Target, the divalent-cation tolerance protein CutA from Gammaproteobacteria: MSSEYVIVLTTFPDQLGAEKLAGELVTNQLAACVNILPKMVSIYEWQEKLEKGQEHQMVIKTRSQLVPKIEQLISKQHPYELAELLVLPVVSGSKDFLTWITETTHEK

Starting binder, a nanobody: QLQLVESGGGLVQAGGSMRLSCAASGSISDAYVGWHRQAPGKQRELVAAIGKGGTVYDDSVKGRFTISRDNTKNTVYLQMNSLKVEDTAVYYCARPRPGYSRGDYWGQGTQVTVSS

The two are predicted to dock like this:
Amino acid sequence: MSSEYVIVLTTFPDQLGAEKLAGELVTNQLAACVNILPKMVSIYEWQEKLEKGQEHQMVIKTRSQLVPKIEQLISKQHPYELAELLVLPVVSGSKDFLTWITETTHEK
Amino acid sequence: QLQLVESGGGLVQAGGSMRLSCAASGSISDAYVGWHRQAPGKQRELVAAIGKGGTVYDDSVKGRFTISRDNTKNTVYLQMNSLKVEDTAVYYCARPRPGYSRGDYWGQGTQVTVSS
């Protein structure tokens, strides 16, 4: 059974662009809140070379039924060809905070 | 290998205008390309970026700078109007990596000096 509430993780290469995406998610009521964490180092292997990139982690607090629209928005506007999009179920949260997520997000 | 080359910098009086170009050696259609600047003694900062989702601007340049793209020339432009002395910096164009793949691309930079 999937949770009604989810955290969606995606990254963004710069603060200004992350703020634009976050603002669009919130003003379109697709997310209750988006955190943009300070720039971080990402380490991964590409073509047998160890790569280091810098980017911001975005943490999107929302409801599971809104994920398809969030995915569409991210896929259309994200600078990465393969953008991170991971959906984590919220196992539990305080009643008032979860209620706030419901009241601030909209299916349409 | 994608390369980015900035041009168009130089000396300009305050209140003047200047247009920077970032020429890419390959296609940049739909790419996310940013102009960054580094003033003496300061950290490099993103000034403007253009991508599929539109444009973003730092508050210090909003209304004065315009980023645009010509896909037929694989070139991104930064039109800088109403220049101020504090806009003096080395300007770099950059394209972030397209995901967990090849690294970021940076140009060599072009100097912009705004005199009072």

The site on CutA combined a helical patch (Leu16, Lys20), a neighbouring loop (Pro13, Asp14), strands bearing aromatic and acidic side chains (Tyr44, Trp46, Glu51, Glu55), and a helix end running into a loop (Ser75 to Glu84). The nanobody met the helices with CDR2 and framework residue Leu46, set CDR1 against target Asp14, and spread CDR3 across the strands and loops. All structures and binding outcomes described here were computed, not measured.

Each variant was compared with the parent, the best design up to that point. Residues are numbered sequentially along each chain, not by an antibody scheme.

## Tyr57Leu

Tyr57Leu, in CDR2, left predicted affinity essentially unchanged. The tyrosine had only grazed target Leu16, and leucine did the same. At this peripheral position the ring and hydroxyl appeared to contribute little, and the parent was kept.

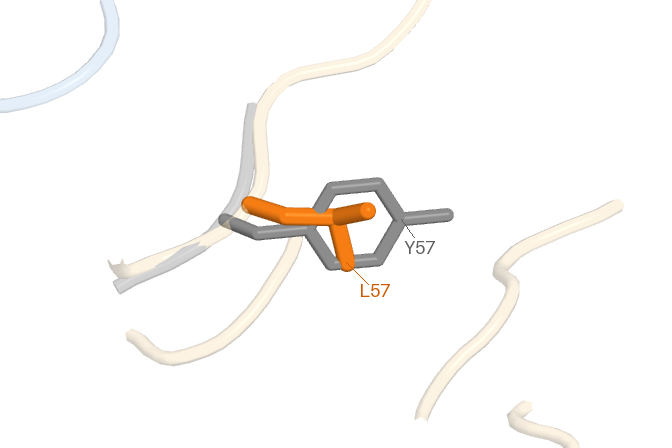
Tyr57Leu, with the old side chain gray and the new one orange; target residues, blue in other close-ups, are too distant to be drawn. These views use one predicted model apiece and draw its polar contacts as dashes; the discussion ignores those that don't recur across predictions.

## Tyr100Met

In CDR3, Tyr100Met was predicted to be tolerated but brought no gain, so it was not adopted. Tyrosine had rested on target Tyr44 and hydrogen-bonded to Glu55. Methionine lay against target Trp46 and Leu82, suitable partners for a flexible nonpolar chain, while its backbone bonded to Tyr44. These contacts may have offset losses nearby: binder Arg97 gave up its bonds to target Tyr44 and Glu55, and binder Pro98 its packing against target Glu81.

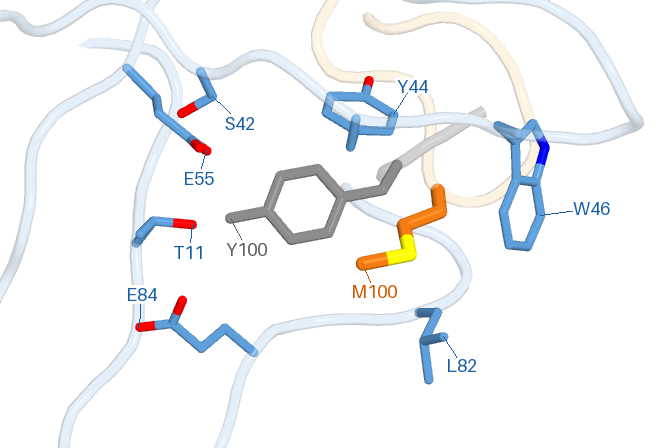
Tyr100Met among target residues including Tyr44, Trp46, Glu55 and Leu82.

## Val56Met

Predicted binding was weaker with Val56Met in CDR2. The parent's valine sat against Leu16 and Lys20 of the target helix, where a leucine and the hydrocarbon stem of a lysine can offer a nonpolar surface. The variant could not be placed reliably, so its contacts were unknown. Because methionine is also nonpolar, the result suggested that valine's short, branched shape mattered.

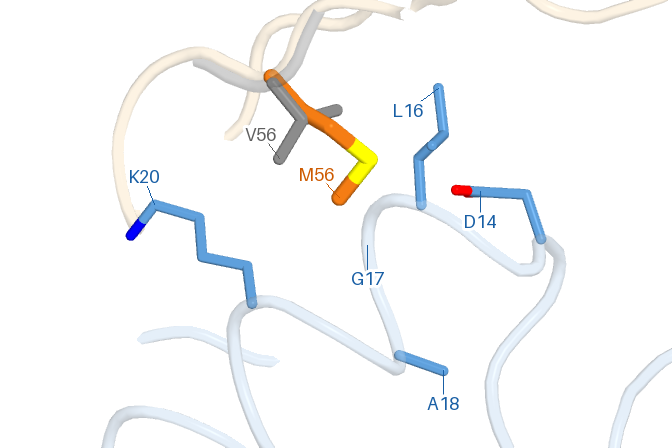
Val56Met superimposed on the parent's pose, near target Leu16, Gly17 and Lys20.

## Tyr100Leu

Tyr100Leu made no appreciable difference to predicted binding, and the parent stood. Like methionine, leucine exchanged the tyrosine's contacts for packing against target Trp46 and Leu82. Binder Arg97 again lost its bonds to target Tyr44 and Glu55, and binder Pro96 left target Pro13. In apparent compensation, binder Gly99 made a backbone hydrogen bond to target Glu81, while binder Arg102 engaged target Tyr44 through both packing and a backbone bond.

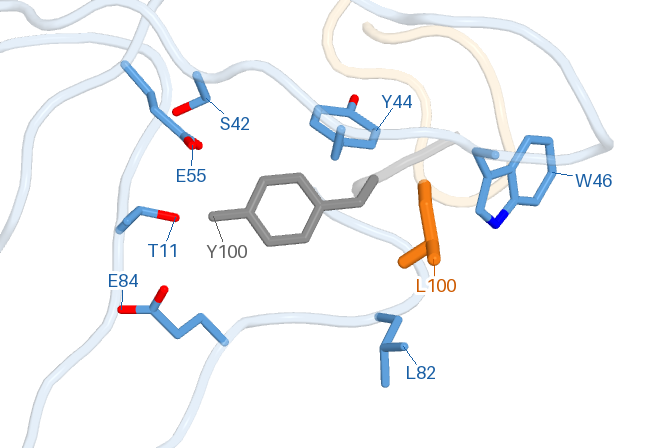
Tyr100Leu with target Tyr44, Trp46, Glu55 and Leu82 around it.

## Val56Gln

With Val56Gln, predicted affinity fell sharply. No dependable binding geometry emerged to compare with valine's fit against target Leu16 and Lys20. Glutamine is longer than valine and ends in an amide that is costly to bury without hydrogen-bond partners, so both length and polarity may have counted against it.

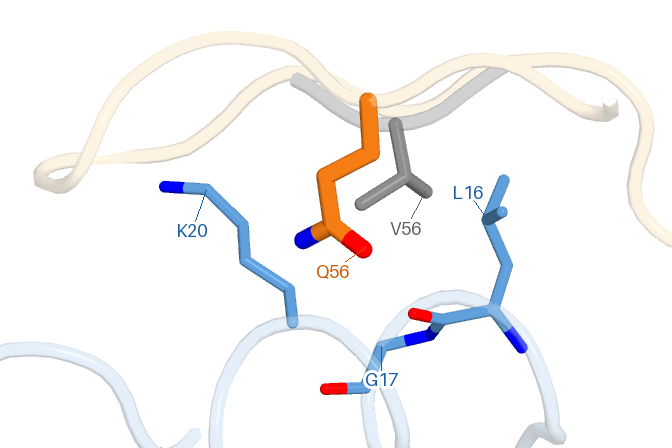
Val56Gln beside target Leu16, Gly17 and Lys20.

## Val56Tyr

Val56Tyr was predicted to be severely damaging. The binder's placement was again uncertain, leaving no evidence that the ring could take over valine's contact with target Leu16 and Lys20. The nonpolar, polar and aromatic replacements were all larger than valine, which made limited room against the helix the simplest common explanation.

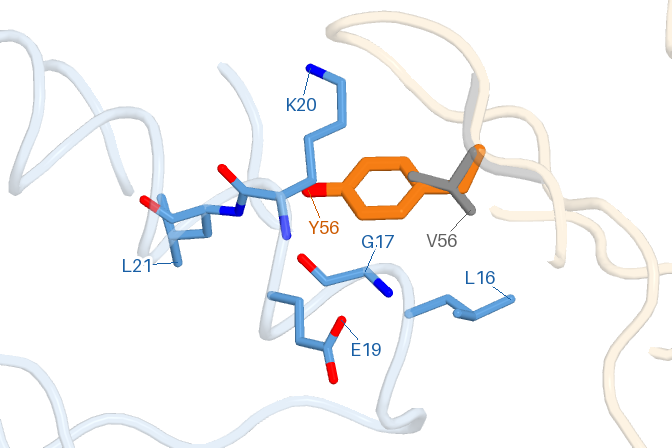
Val56Tyr overlaid on the parent's pose, with target Leu16, Gly17, Glu19, Lys20 and Leu21.

## Lys52Leu

The CDR2 edit Lys52Leu was predicted to diminish binding. Lysine had lain along target Lys76 and donated a hydrogen bond to the backbone of Ser75, near a helix end where carbonyl oxygens tend to welcome a positive group. Leucine offers neither the charge nor the side-chain donor. That was a plausible cause, though the variant gave no trustworthy structure in which to check it.

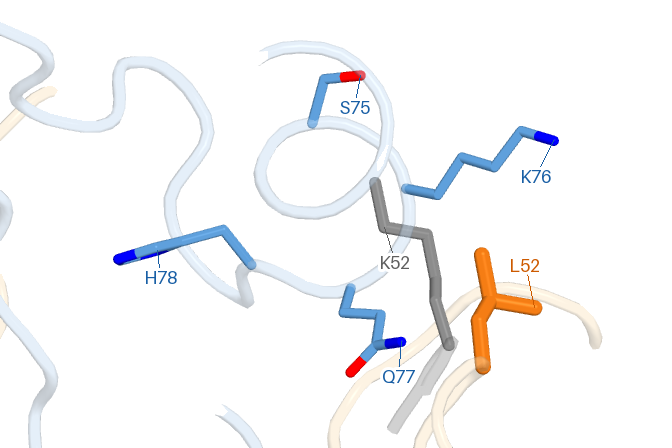
Lys52Leu next to target Ser75, Lys76, Gln77 and His78.

## Tyr32Ala

Predicted binding was much weaker after Tyr32Ala in CDR1. The tyrosine had fitted against target Phe12, Asp14 and Pro79 and hydrogen-bonded to Asp14, bridging separate stretches of the CutA chain. The modelled variant had no well-defined position on the target. A methyl group presumably could replace neither the broad ring surface nor the hydroxyl.

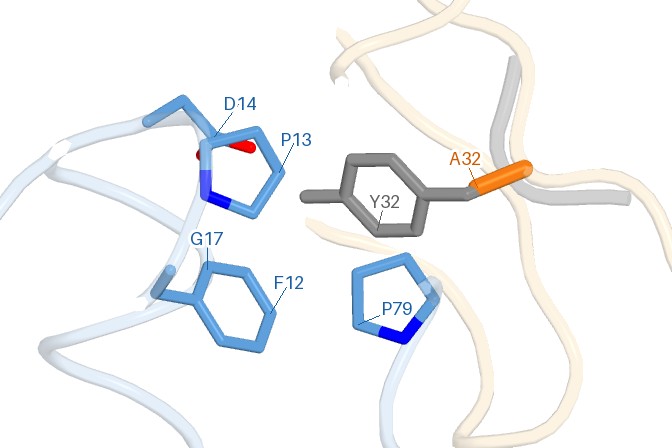
Tyr32Ala placed on the parent's pose, near target Phe12, Pro13, Asp14 and Pro79.

## Arg97Trp

Predicted affinity held steady with Arg97Trp in CDR3, and the edit was not carried forward. Arginine had contacted target Tyr44 and Gly53, with a hydrogen bond to Tyr44 and a salt bridge to Glu55, whereas tryptophan merely brushed Tyr44. Binder Tyr100 also lost its bond to target Glu55, and binder Ser101 its contact with target Trp46. The loop seemed to recover elsewhere, as binder Pro96 met target Tyr80 and binder Arg102 formed a salt bridge with target Glu51.

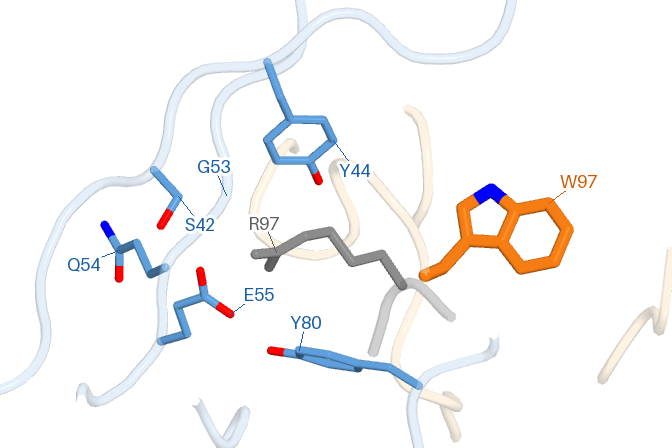
Arg97Trp with target Tyr44, Gly53, Glu55 and Tyr80.

## Tyr100Pro

Tyr100Pro was predicted to be tolerated, without displacing the parent. Proline leaned on target Trp46 in place of tyrosine's contacts with Tyr44 and Glu55. The loop responded as it had to leucine: binder Gly99 and Arg102 gained contacts while Pro96 and Arg97 lost some. Several nonpolar shapes thus appeared able to stand in for the aromatic ring.

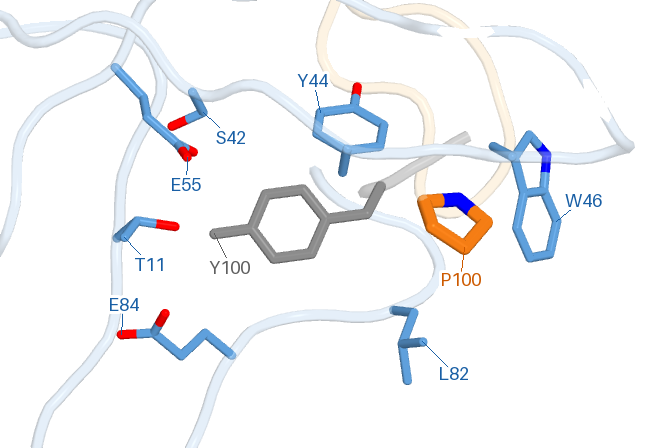
Tyr100Pro in the vicinity of target Tyr44, Trp46, Glu55 and Leu82.

## Pro98Glu

Predicted affinity rose with Pro98Glu in CDR3, and this variant became the parent. Proline had rested against target Glu81 and made backbone-to-backbone hydrogen bonds with Glu81 and Leu82. Glutamate kept none of these and placed its negative charge near target Glu81, normally an unfavorable pairing. The contacts therefore did not explain the gain. Release of proline's backbone constraint was one untested possibility.

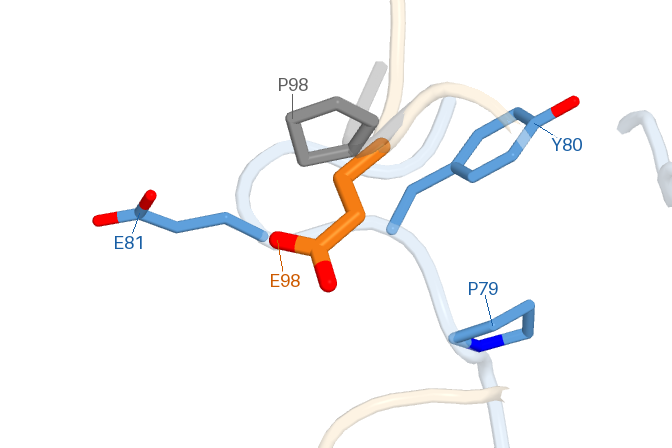
Pro98Glu alongside target Pro79, Tyr80 and Glu81.

## Pro96Ile

On the new parent, the CDR3 edit Pro96Ile was predicted to diminish binding greatly. Binder Pro96 had lain against target Pro13, but the isoleucine variant yielded no reliable pose. Isoleucine preserves nonpolar character, so the loss pointed instead to proline's compact ring or its restriction of the backbone near the start of the loop.

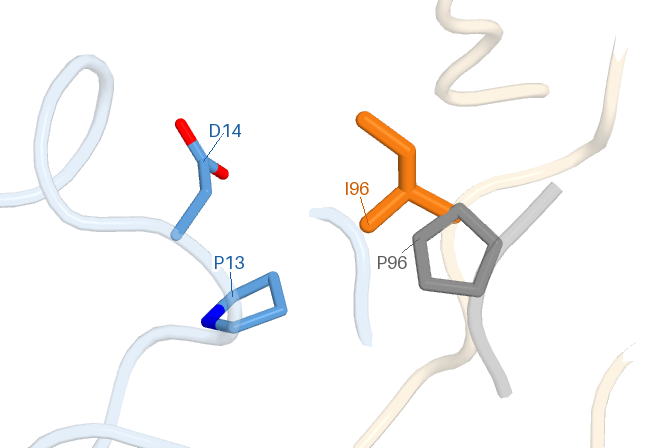
Pro96Ile near target Pro13 and Asp14.

## Tyr100Asn

Tyr100Asn caused a steep fall in predicted affinity. In this parent, tyrosine lay against target Tyr44 and hydrogen-bonded to Glu84. Asparagine contacted target Trp46 instead, while binder Ser101 lost its own contact with that ring. A small polar amide probably suited this largely nonpolar patch less well than methionine, leucine or proline, although those had been tested before Pro98Glu.

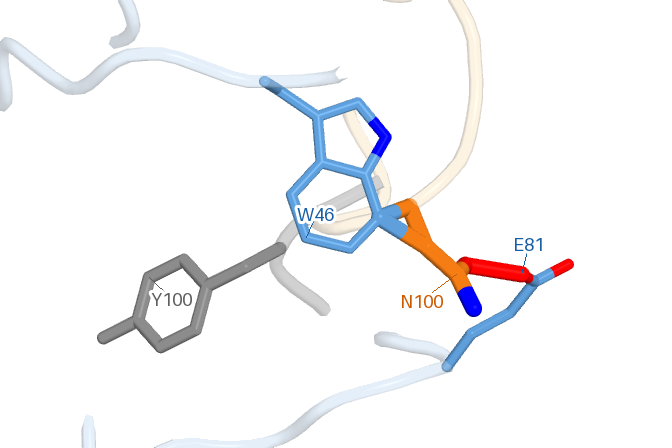
Tyr100Asn with target Trp46 and Glu81, the parent superimposed on the variant's pose.

## Tyr100Ala

Tyr100Ala was predicted to be damaging, though less so than asparagine. Alanine touched target Trp46 in place of Tyr44 and Glu84, and the binder shifted. Binder Arg97 left target Tyr44 and moved its salt bridge from Glu55 to Glu51, while binder Ser101 lost target Trp46. New backbone bonds from binder Gly99 and Arg102, to target Glu81 and Tyr44 respectively, did not make up the difference. Position 100 seemed to need more nonpolar surface than a methyl group supplies.

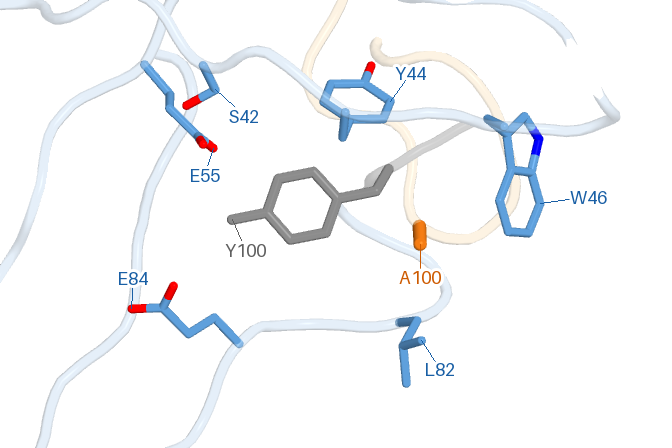
Tyr100Ala amid target Tyr44, Trp46, Leu82 and Glu84.

## Asp104His

Asp104His, late in CDR3, was predicted to boost binding strongly and joined Pro98Glu in the parent. Aspartate had made no consistent contact with CutA, and histidine only skimmed target Pro13. The larger changes lay elsewhere. Binder Lys52 lost its bond to the backbone of target Ser75 and met Gln77, binder Pro96 moved from target Pro13 to Pro79, and binder Arg97 transferred its packing from target Tyr44 to Trp46.

Histidine's own contact seemed too slight to account for the gain. Removing a negative charge near an acid-rich site may have helped, as may the resettling of CDR3, but this variant could not separate the two.

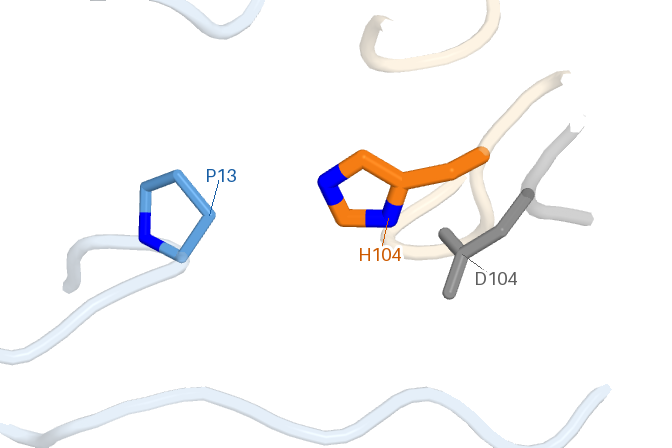
Asp104His with target Pro13.

## Pro96Ile revisited

Repeated with His104 in place, Pro96Ile again made predicted binding far weaker. Proline now nestled against target Pro79 and Tyr80, whereas isoleucine contacted Pro13 in a shifted complex. Binder Arg97 traded target Trp46 and Glu51 for bonds to Glu55 and Tyr80. Target Trp46 also lost its hydrogen bond to the backbone of binder Glu98, though it gained contact with binder Tyr100. These spreading changes suggested that proline helped position the whole loop.

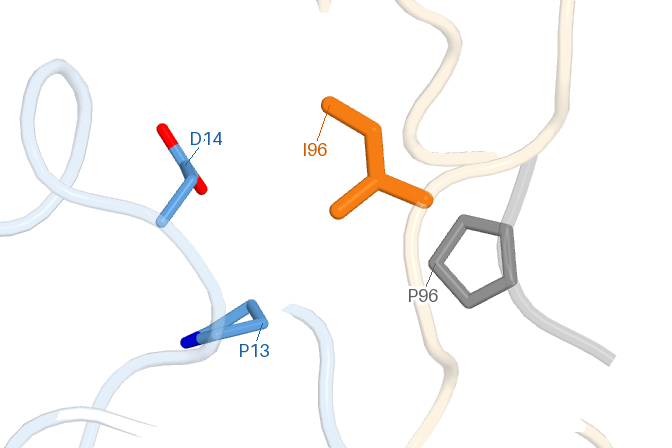
Pro96Ile beside target Pro13 and Asp14, with the parent overlaid on the variant's pose.

## Gly99Tyr

Predicted affinity fell markedly with Gly99Tyr in CDR3. The glycine backbone had hydrogen-bonded to target Glu81 and to the backbone of Leu82. Tyrosine gave up those bonds and settled against target Trp46, which lost its contacts with binder Arg97, Glu98 and Ser101. Glycine probably allowed a close approach or a backbone turn that a bulky residue could not, and the new aromatic contact was a poor exchange.

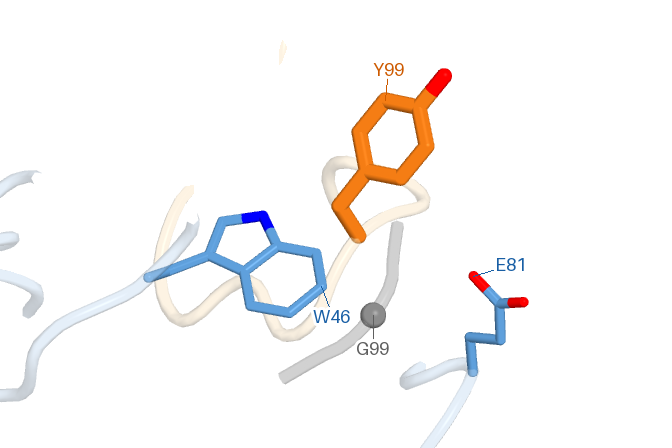
Gly99Tyr shown with target Trp46 and Glu81.

## Pro96Tyr

Pro96Tyr was predicted to be highly damaging. Tyrosine retained proline's contacts with target Pro79 and Tyr80 and added Pro13. In the other loops, however, binder Tyr32 lost its packing against target Asp14, and binder Lys52 against target Gln77. As with isoleucine, a larger residue lacking proline's constraint appeared to disturb the fit well beyond its own position.

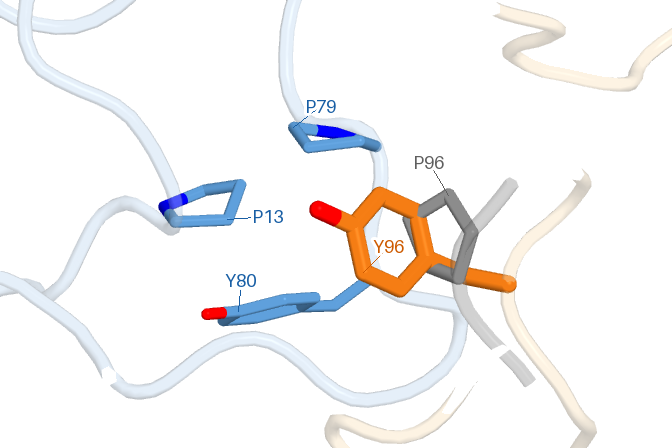
Pro96Tyr among target Pro13, Pro79 and Tyr80.

## Arg97His

Arg97His left predicted binding much weaker. Arginine had lain against target Trp46 and formed a salt bridge with Glu51, while histidine found no lasting partner. The backbone bonds from binder Glu98 to target Trp46 and from binder Gly99 to target Leu82 also disappeared. Shorter and mostly uncharged, histidine probably could not serve both ring and acid. Tryptophan had been tolerated here, but in the starting design, where arginine had different partners and the loop gained other contacts.

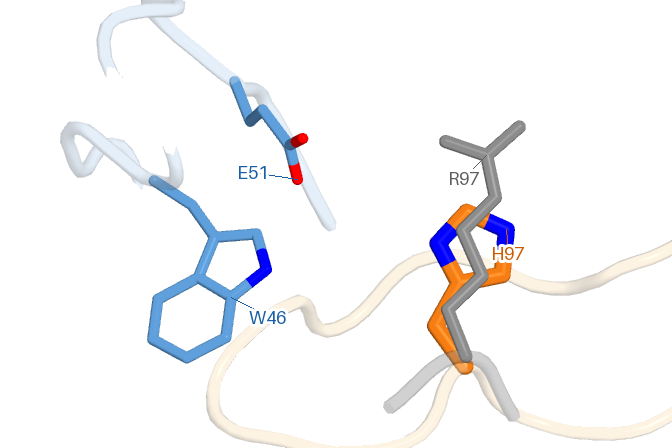
Arg97His near target Trp46 and Glu51.

## What CutA asks of a binder

The best design carried Pro98Glu + Asp104His, with far stronger predicted binding than the starting nanobody and a confidently modelled interface.

Its sequence: QLQLVESGGGLVQAGGSMRLSCAASGSISDAYVGWHRQAPGKQRELVAAIGKGGTVYDDSVKGRFTISRDNTKNTVYLQMNSLKVEDTAVYYCARPREGYSRGHYWGQGTQVTVSS

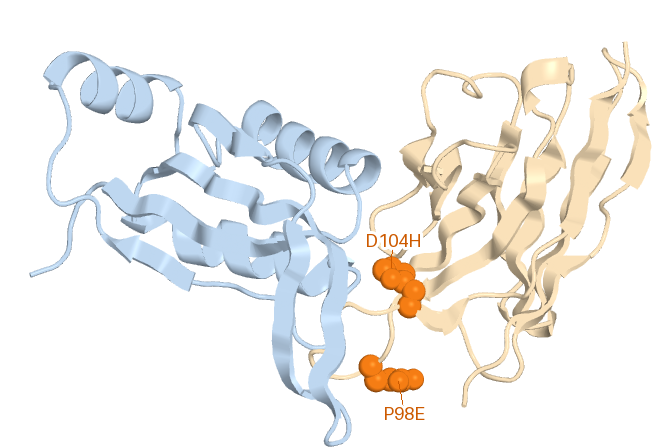
The final complex, with CutA pale blue, the nanobody pale orange and the side chains from Pro98Glu + Asp104His as orange spheres.

Outside CDR3, the predictions favored keeping binder Tyr32 against target Asp14 and Pro79, a long hydrogen-bond donor such as Lys52 at the helix end around target Lys76 and Gln77, and compact Val56 against target Leu16 and Lys20. Binder Leu46 and the backbone of binder Gly53 also contacted that helical patch but were never varied.

Within CDR3, they favored proline at 96 against target Pro79 and Tyr80, arginine at 97 to reach target Trp46 and Glu51 in the final arrangement, and glycine at 99 for backbone bonds to target Glu81 and Leu82. Position 100 suited tyrosine, which ended against target Tyr44 and Leu82, or, at least in the starting design, another sizeable nonpolar residue. Binder Ser101, Arg102 and Gly103 completed the contact with the target strands, including a salt bridge from Arg102 to target Glu55, though none was edited. Glutamate at 98 and histidine at 104 were predicted to be advantageous despite little direct side-chain contact, so their benefit may be specific to this loop.

The predictions argued against enlarging binder positions 56, 96 or 99, stripping the ring from 32, putting leucine at 52 or histidine at 97, and reducing 100 to alanine or asparagine. They also cautioned against judging an edit by its own contacts, since a side chain that touched more of CutA could still weaken predicted binding when other residues lost their hold.